User: My target is a bacterial CENP-V/GFA domain-containing protein.

Its sequence: MIKGSCCCKAVQFELANKPSFVGTCHCSRCRKVGARTIAFINKEDLGWIAGKDCVQVFEPIAPYIYARCFCKICGTSLGEILSTEDSFPIAANALDGDFGLTNQSHEFVGEKPSWYNICDDAPQNDGHPEKV

My 68-residue starting minibinder: QSRLEQQAEFLANLSRRRKEINAALRAGRVTDEGREAYIAIVETAAELGFLDGYEFFRAWNPIRKISS

The two are predicted to dock like this:
């Protein structure tokens, strides 16, 4: 079990399996949310321990459609943790401890602020899907 | 039609297509043609500047699963 929590500990959850993917976005919207690194999880792996009722949804403002969540008490970003889809991205910062994955990609690197340096070797993409 | 309206309409369609390809993945029924059609939609959204990080991660995740 991998534990997750918000800063004030009112929200607590666990994952039965590690995330399937960890990636970082440098776009301005992700930077302003304060949760640039996401962990993609399966809904079936998510278990609530405490404080689900403390999870607040930020309803998307057109044209965007994703509904990000945060702890209403301390503001910790939780990503799409209340999604009804089979899999969805949550904020990796809410996961406690080491779950055996490191960041696997950087997206929108052309929007990266000059005061931040990427220190890993993960692929860096500039807002376009990798060609296959 | 304004750019914001075009973006909203495109993202809504992309969301429907993502749900369809995810259902095909779970059923083991993804074809090469279906995969390429989906990739083309995501690439078009990126070229038009319609994606940000969460929209991109959601949109590209099914392709990552197919490739793994």
């Amino acid at each position: 079990m991998i534990k997750g929590s918000c800063c004030c500990k009112a929200v607590q959850f666990e994952l039965a399996n590690k995330p399937s993917f960890v990636g970082t976005c440098h776009c301005s919207r992700c930077r302003k949310v304060g949760a640039r690194t996401i962990a993609f999880i399966n809904k079936e792996d998510l278990g609530w321990i405490a404080g689900k009722d403390c999870v607040q949804v930020f309803e998307p403002i057109a044209p965007y459609i994703y509904a990000r969540c945060f702890c209403k008490i301390c503001g910790t970003s939780l990503g799409e943790i209340l999604s009804t889809e089979d899999s969805f991205p949550i904020a990796a910062n809410a996961l406690d401890g080491d779950f055996g994955l490191t960041n696997q990609s950087h997206e929108f690197v052309g929007e990266k602020p000059s005061w931040y340096n990427i220190c890993d070797d993960a692929p860096q993409n500039d807002g376009h899907p990798e060609k296959v | 039609q304004s750019r914001l309206e075009q973006q909203a309409e495109f993202l809504a369609n992309l969301s429907r297509r993502r749900k369809e390809i995810n259902a095909a993945l779970r059923a083991g029924r993804v074809t090469d043609e279906g995969r390429e059609a989906y990739i083309a939609i995501v690439e078009t959204a990126a070229e038009l500047g319609f994606l940000d990080g969460y929209e991109f991660f959601r949109a590209w995740n099914p392709i990552r699963k197919i490739s793994s």

Where does it sit?

Expert: Its third helix lies across target I38, F40 and Y66, among charged R29, E80 and E107. Helix 1 meets the target loop around P63, and helix 2 reaches target H128. All structures and binding outcomes here come from computation, not experiment.

User: Compare each mutant with the baseline, the best design so far. What about I to T at position 39?

Expert: Binder I39, in helix 2, has no stable target contact. Predicted affinity falls, and the mutant cannot be placed reliably. Contacts don't explain this.

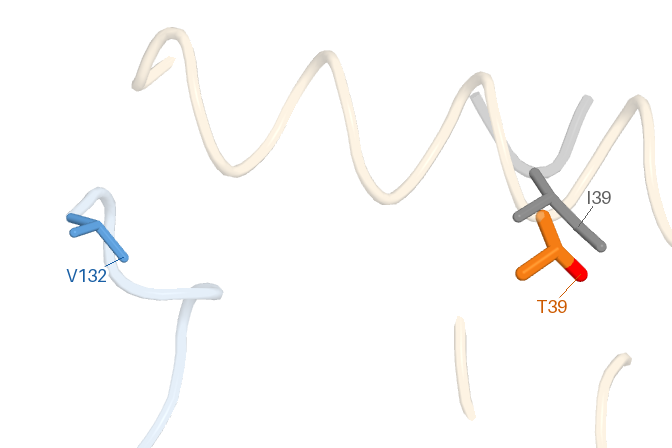
I to T at position 39 near target V132, with the old side chain gray, the new orange and the target's residues blue. Each close-up shows one of several predicted models, with close polar atoms joined by dashes; the text follows the consensus of the predictions, so the two can differ.

User: F to S at position 56?

Expert: Binder F56, in helix 3, rests against target E107, F108 and P129. Predicted affinity rises sharply, making this the baseline. Serine still touches F108 and hydrogen-bonds to target H128, which binder L51 now meets too. A small polar group probably fits this partly polar patch better than a bulky ring.

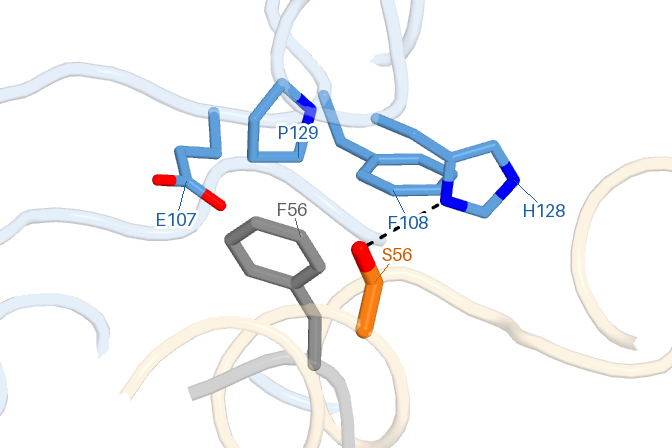
F to S at position 56, with target E107, F108, H128 and P129.

User: W to R at position 60?

Expert: Binder W60, in helix 3, covers target H128 and P129. Predicted affinity is much lower, with no dependable pose. Those rings likely suit a broad aromatic face better than a flexible, charged chain.

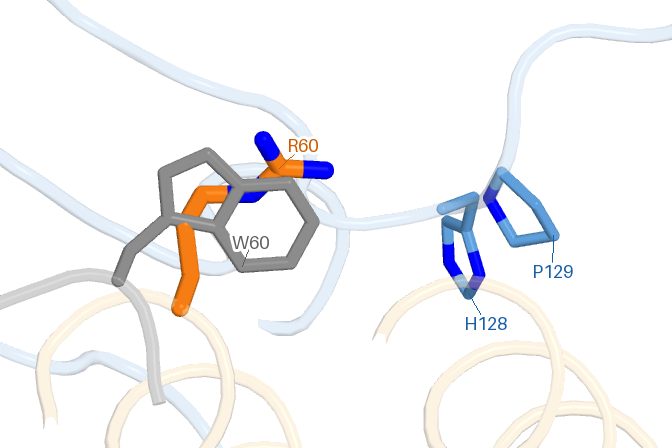
W to R at position 60, with target H128 and P129.

User: R to Y at position 58?

Expert: Binder R58, in helix 3, touches target F40, Y66 and P89 and forms salt bridges with E80 and E85. Predicted affinity falls. Tyrosine keeps those neighbors, reaches target F88 and hydrogen-bonds to E80 and S83, but the salt bridges go, and its large ring may fit awkwardly.

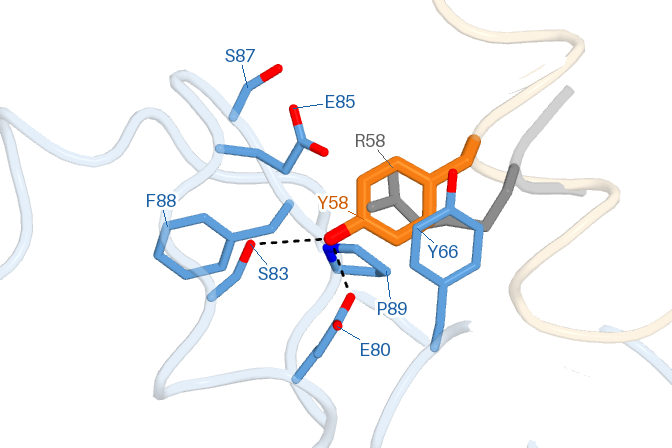
R to Y at position 58, with target E80, S83, E85 and F88.

User: D to I at position 52?

Expert: Binder D52, in the loop before helix 3, pairs with target R29 and touches Y64. Predicted affinity falls steeply, and the binder's placement becomes uncertain. A branched hydrocarbon probably suits this polar turn poorly.

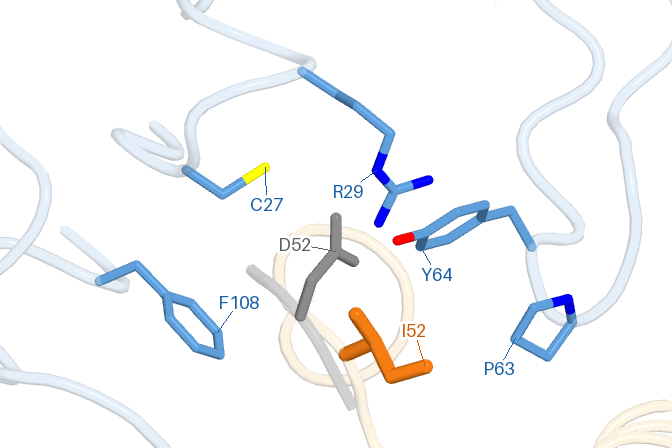
D to I at position 52, with target R29 and Y64.

User: S to E at position 56?

Expert: Binder S56 touches target F108 and hydrogen-bonds to H128. Predicted affinity is far lower. Glutamate keeps both partners and adds target G127, but binder A46 and L51 lose H128. Like phenylalanine, it may be too large here.

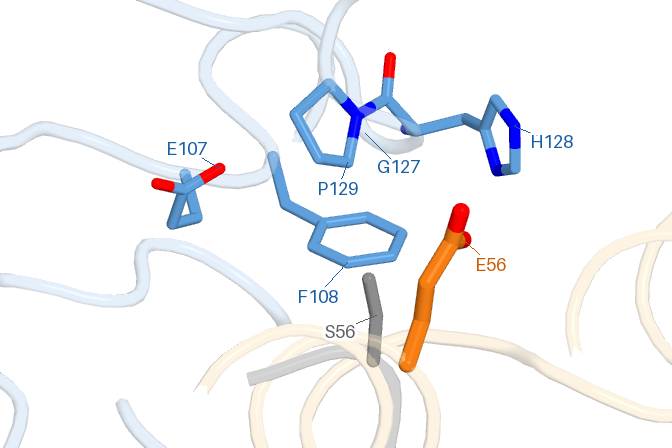
S to E at position 56, with target F108, G127 and H128.

User: E to K at position 55?

Expert: Binder E55, in helix 3, forms a salt bridge with target R29 and lies against Y64 and Y66. There is a large fall in predicted affinity, and no clear pose emerges. The reversed charge likely repels R29.

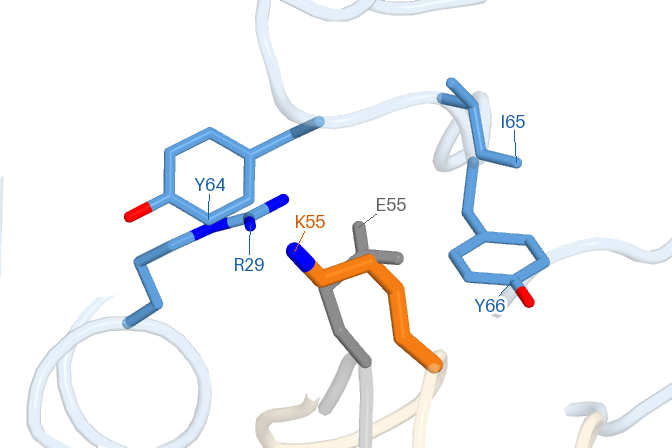
E to K at position 55, with target R29, Y64 and Y66.

User: L to W at position 11?

Expert: Binder L11, in helix 1, leans on target P63. Predicted affinity falls sharply, leaving the arrangement unresolved. Tryptophan may be too bulky to sit against this loop.

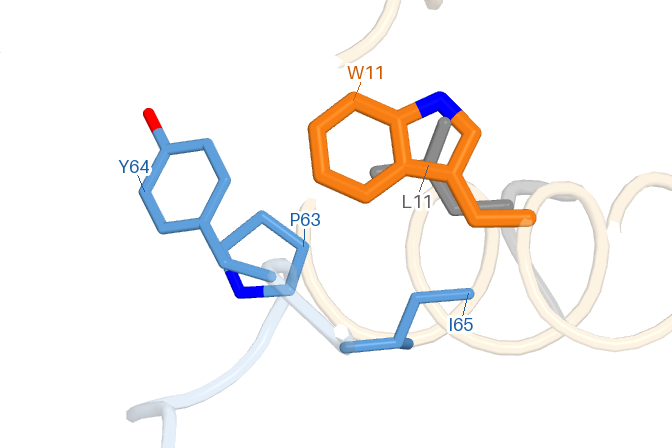
L to W at position 11, with target P63, Y64 and I65.

User: Y to W at position 54?

Expert: Binder Y54, in helix 3, nestles among target C30, I38, Y66 and R68 and hydrogen-bonds to E80. Predicted affinity is much lower. Tryptophan keeps that bond but trades C30 for target G79 and P89, while binder F57 and R58 lose target F40. The wider ring may shift the helix.

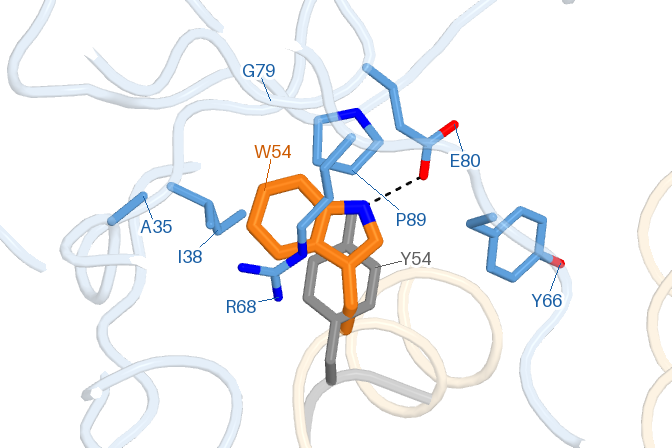
Y to W at position 54, with target I38, G79, E80 and P89.

User: E to P at position 47?

Expert: Binder E47, in helix 2, makes a salt bridge with target K131. Predicted affinity falls a long way. Proline has no lasting target contact, and target H128 loses its contact with binder L51 and its hydrogen bond with binder S56. Lacking a backbone NH, proline probably distorts the helix.

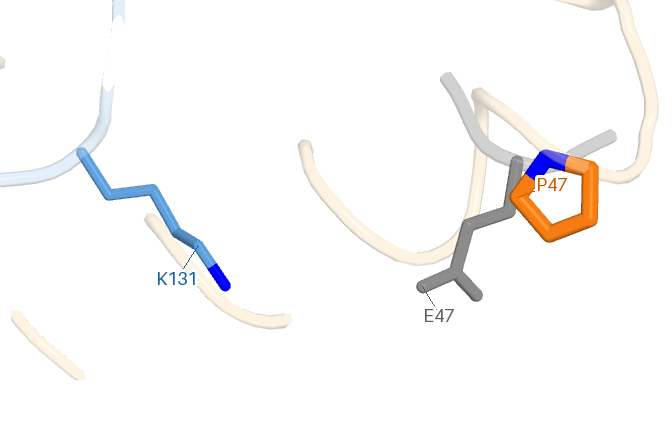
E to P at position 47, with target K131.

User: Y to H at position 54?

Expert: Binder Y54 spans the pocket from target C30 and I38 to E80. Predicted affinity is far lower, without a trustworthy pose. Histidine may be too short and polar to fill that space.

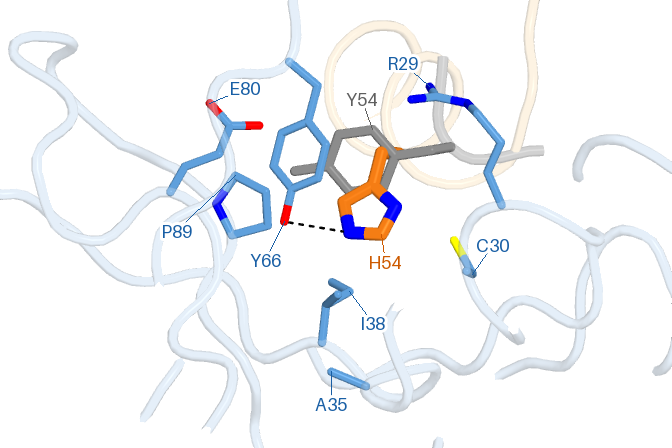
Y to H at position 54, with target C30, I38 and E80.

User: A to L at position 46?

Expert: Binder A46, in helix 2, touches target H128. This mutant's predicted affinity is lower. Leucine still meets H128, but binder L51 no longer does, and binder S56 loses its hydrogen bond there. The extra bulk seems to displace useful neighbors.

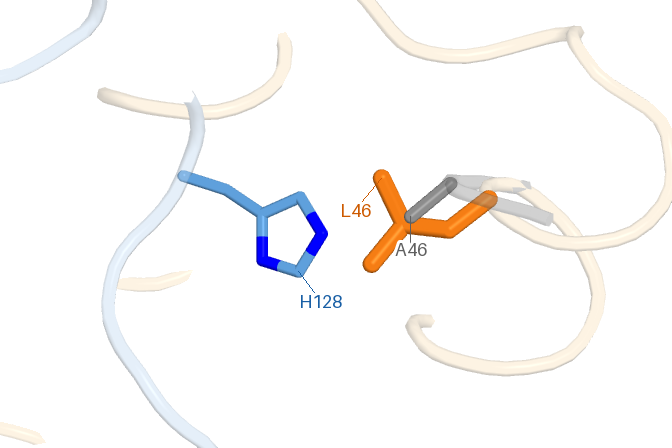
A to L at position 46, with target H128.

User: R to F at position 58?

Expert: Binder R58 pairs with target E80 and E85, beside F40, Y66 and P89. Predicted affinity falls greatly, and the pose is in doubt. Unlike tyrosine, phenylalanine offers the acids no hydrogen bond, which may explain its larger cost.

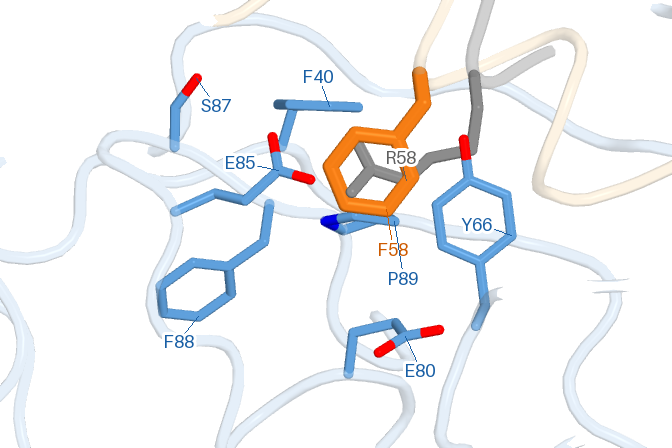
R to F at position 58, with target F40, Y66, E80 and E85.

User: E to S at position 47?

Expert: Binder E47 pairs with target K131. Predicted affinity is essentially unchanged, so the baseline stays. Serine makes no persistent target contact, and binder W60 loses target H128. The salt bridge looks dispensable, suggesting that proline's cost comes from the backbone.

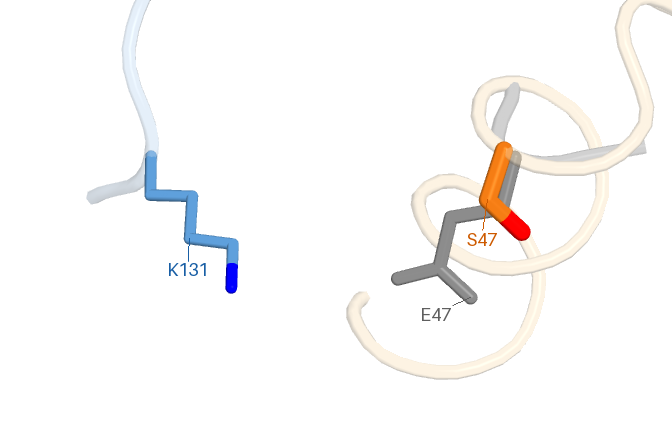
E to S at position 47, with target K131.

User: R to H at position 58?

Expert: Binder R58 bridges target E80 and E85 and touches F40, Y66 and P89. Predicted affinity is higher, and this change joins S56 in the baseline. Histidine sits against Y66 and P89 and hydrogen-bonds to E80, while binder I39 and E43 gain target V132. A compact polar ring may satisfy E80 without tyrosine's bulk.

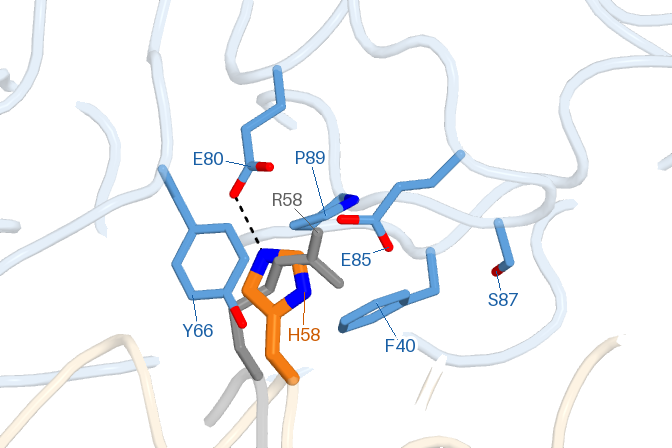
R to H at position 58, with target Y66, E80, E85 and P89.

User: A to Y at position 8?

Expert: Binder A8, in helix 1, sits against target P63. Predicted affinity is much lower, and no convincing complex forms. There is probably too little room for a ring.

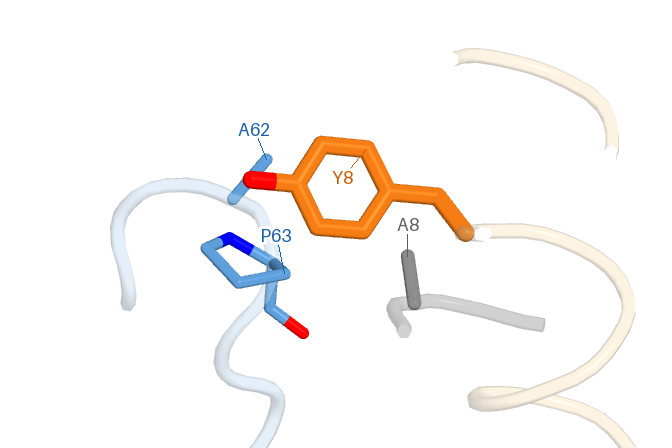
A to Y at position 8, overlaid on the baseline's pose, with target A62 and P63.

User: N to D at position 61?

Expert: Binder N61, in helix 3, touches target F40 and hydrogen-bonds to S87. Predicted affinity rises, so the baseline takes this change too. Aspartate keeps both contacts, and binder K65 gains a hydrogen bond to target S87, though binder D52 loses its salt bridge to target R29. The new charge may orient K65, one turn away.

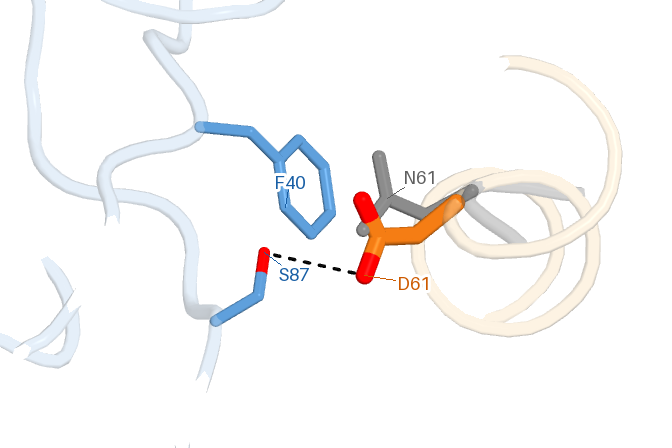
N to D at position 61, with target F40 and S87.

User: F to M at position 57?

Expert: Binder F57, in helix 3, lies across target F21, G23, T24, C25, I38, F40 and E107. Predicted affinity falls. Methionine loses F21 and T24, and binder S56 loses target F108 and a hydrogen bond to E107. A flat ring likely covers these strands better.

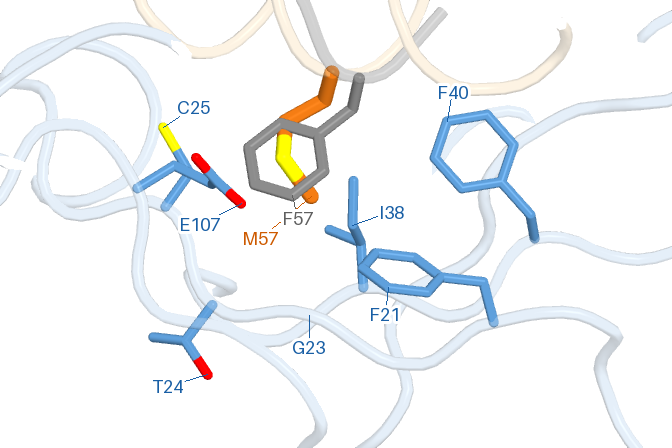
F to M at position 57, with target F21, T24, I38 and F40.

User: L to I at position 11?

Expert: In this baseline, binder L11 touches target Y64 and I65. Predicted affinity falls steeply. Isoleucine trades Y64 for target P63, and binder Y54 loses target C30 and its hydrogen bond to E80. Branching nearer the backbone may shift how the whole binder sits.

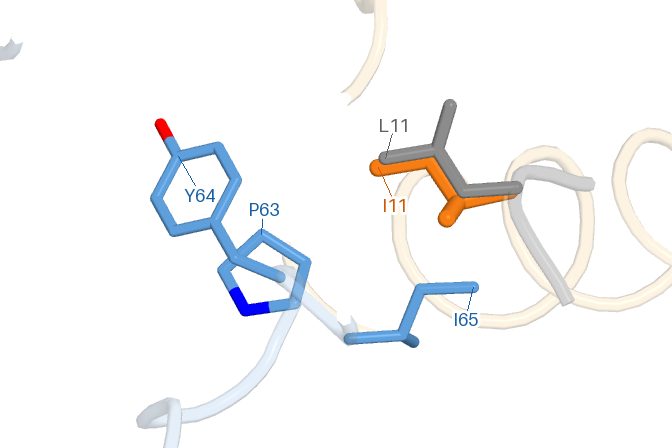
L to I at position 11, with target P63, Y64 and I65.

User: Which design comes out best?

Expert: The one with F to S at position 56, R to H at position 58 and N to D at position 61. Its predicted affinity is far higher than the starting design's, and its interface is modelled with confidence.

Its sequence: QSRLEQQAEFLANLSRRRKEINAALRAGRVTDEGREAYIAIVETAAELGFLDGYESFHAWDPIRKISS

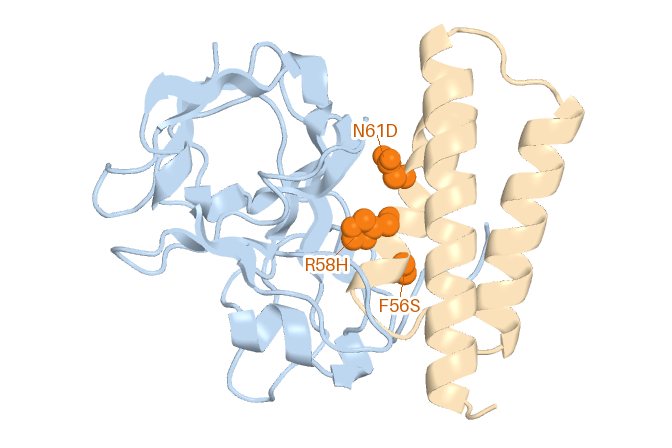
The final complex, with the target pale blue, the binder pale orange and the changed side chains as orange spheres.

User: What does this target want from a binder?

Expert: The predictions favor an interface carried by binder helix 3: tyrosine at 54 between target C30 and E80, phenylalanine at 57 over the strands, and tryptophan at 60 against target H128 and P129. Around these, they favor a small polar residue at 56, a compact hydrogen-bonding partner for target E80 at 58, and aspartate at 61 beside target S87. Acids at binder 52 and 55 suit the region around target R29 and Y64.

They also favor keeping alanine at binder 8 and 46, leucine at 11 and isoleucine at 39, while 47 tolerates serine. They argue against extra bulk near target P63 or H128, positive charge facing target R29, a purely nonpolar ring beside target E80, and proline in binder helix 2.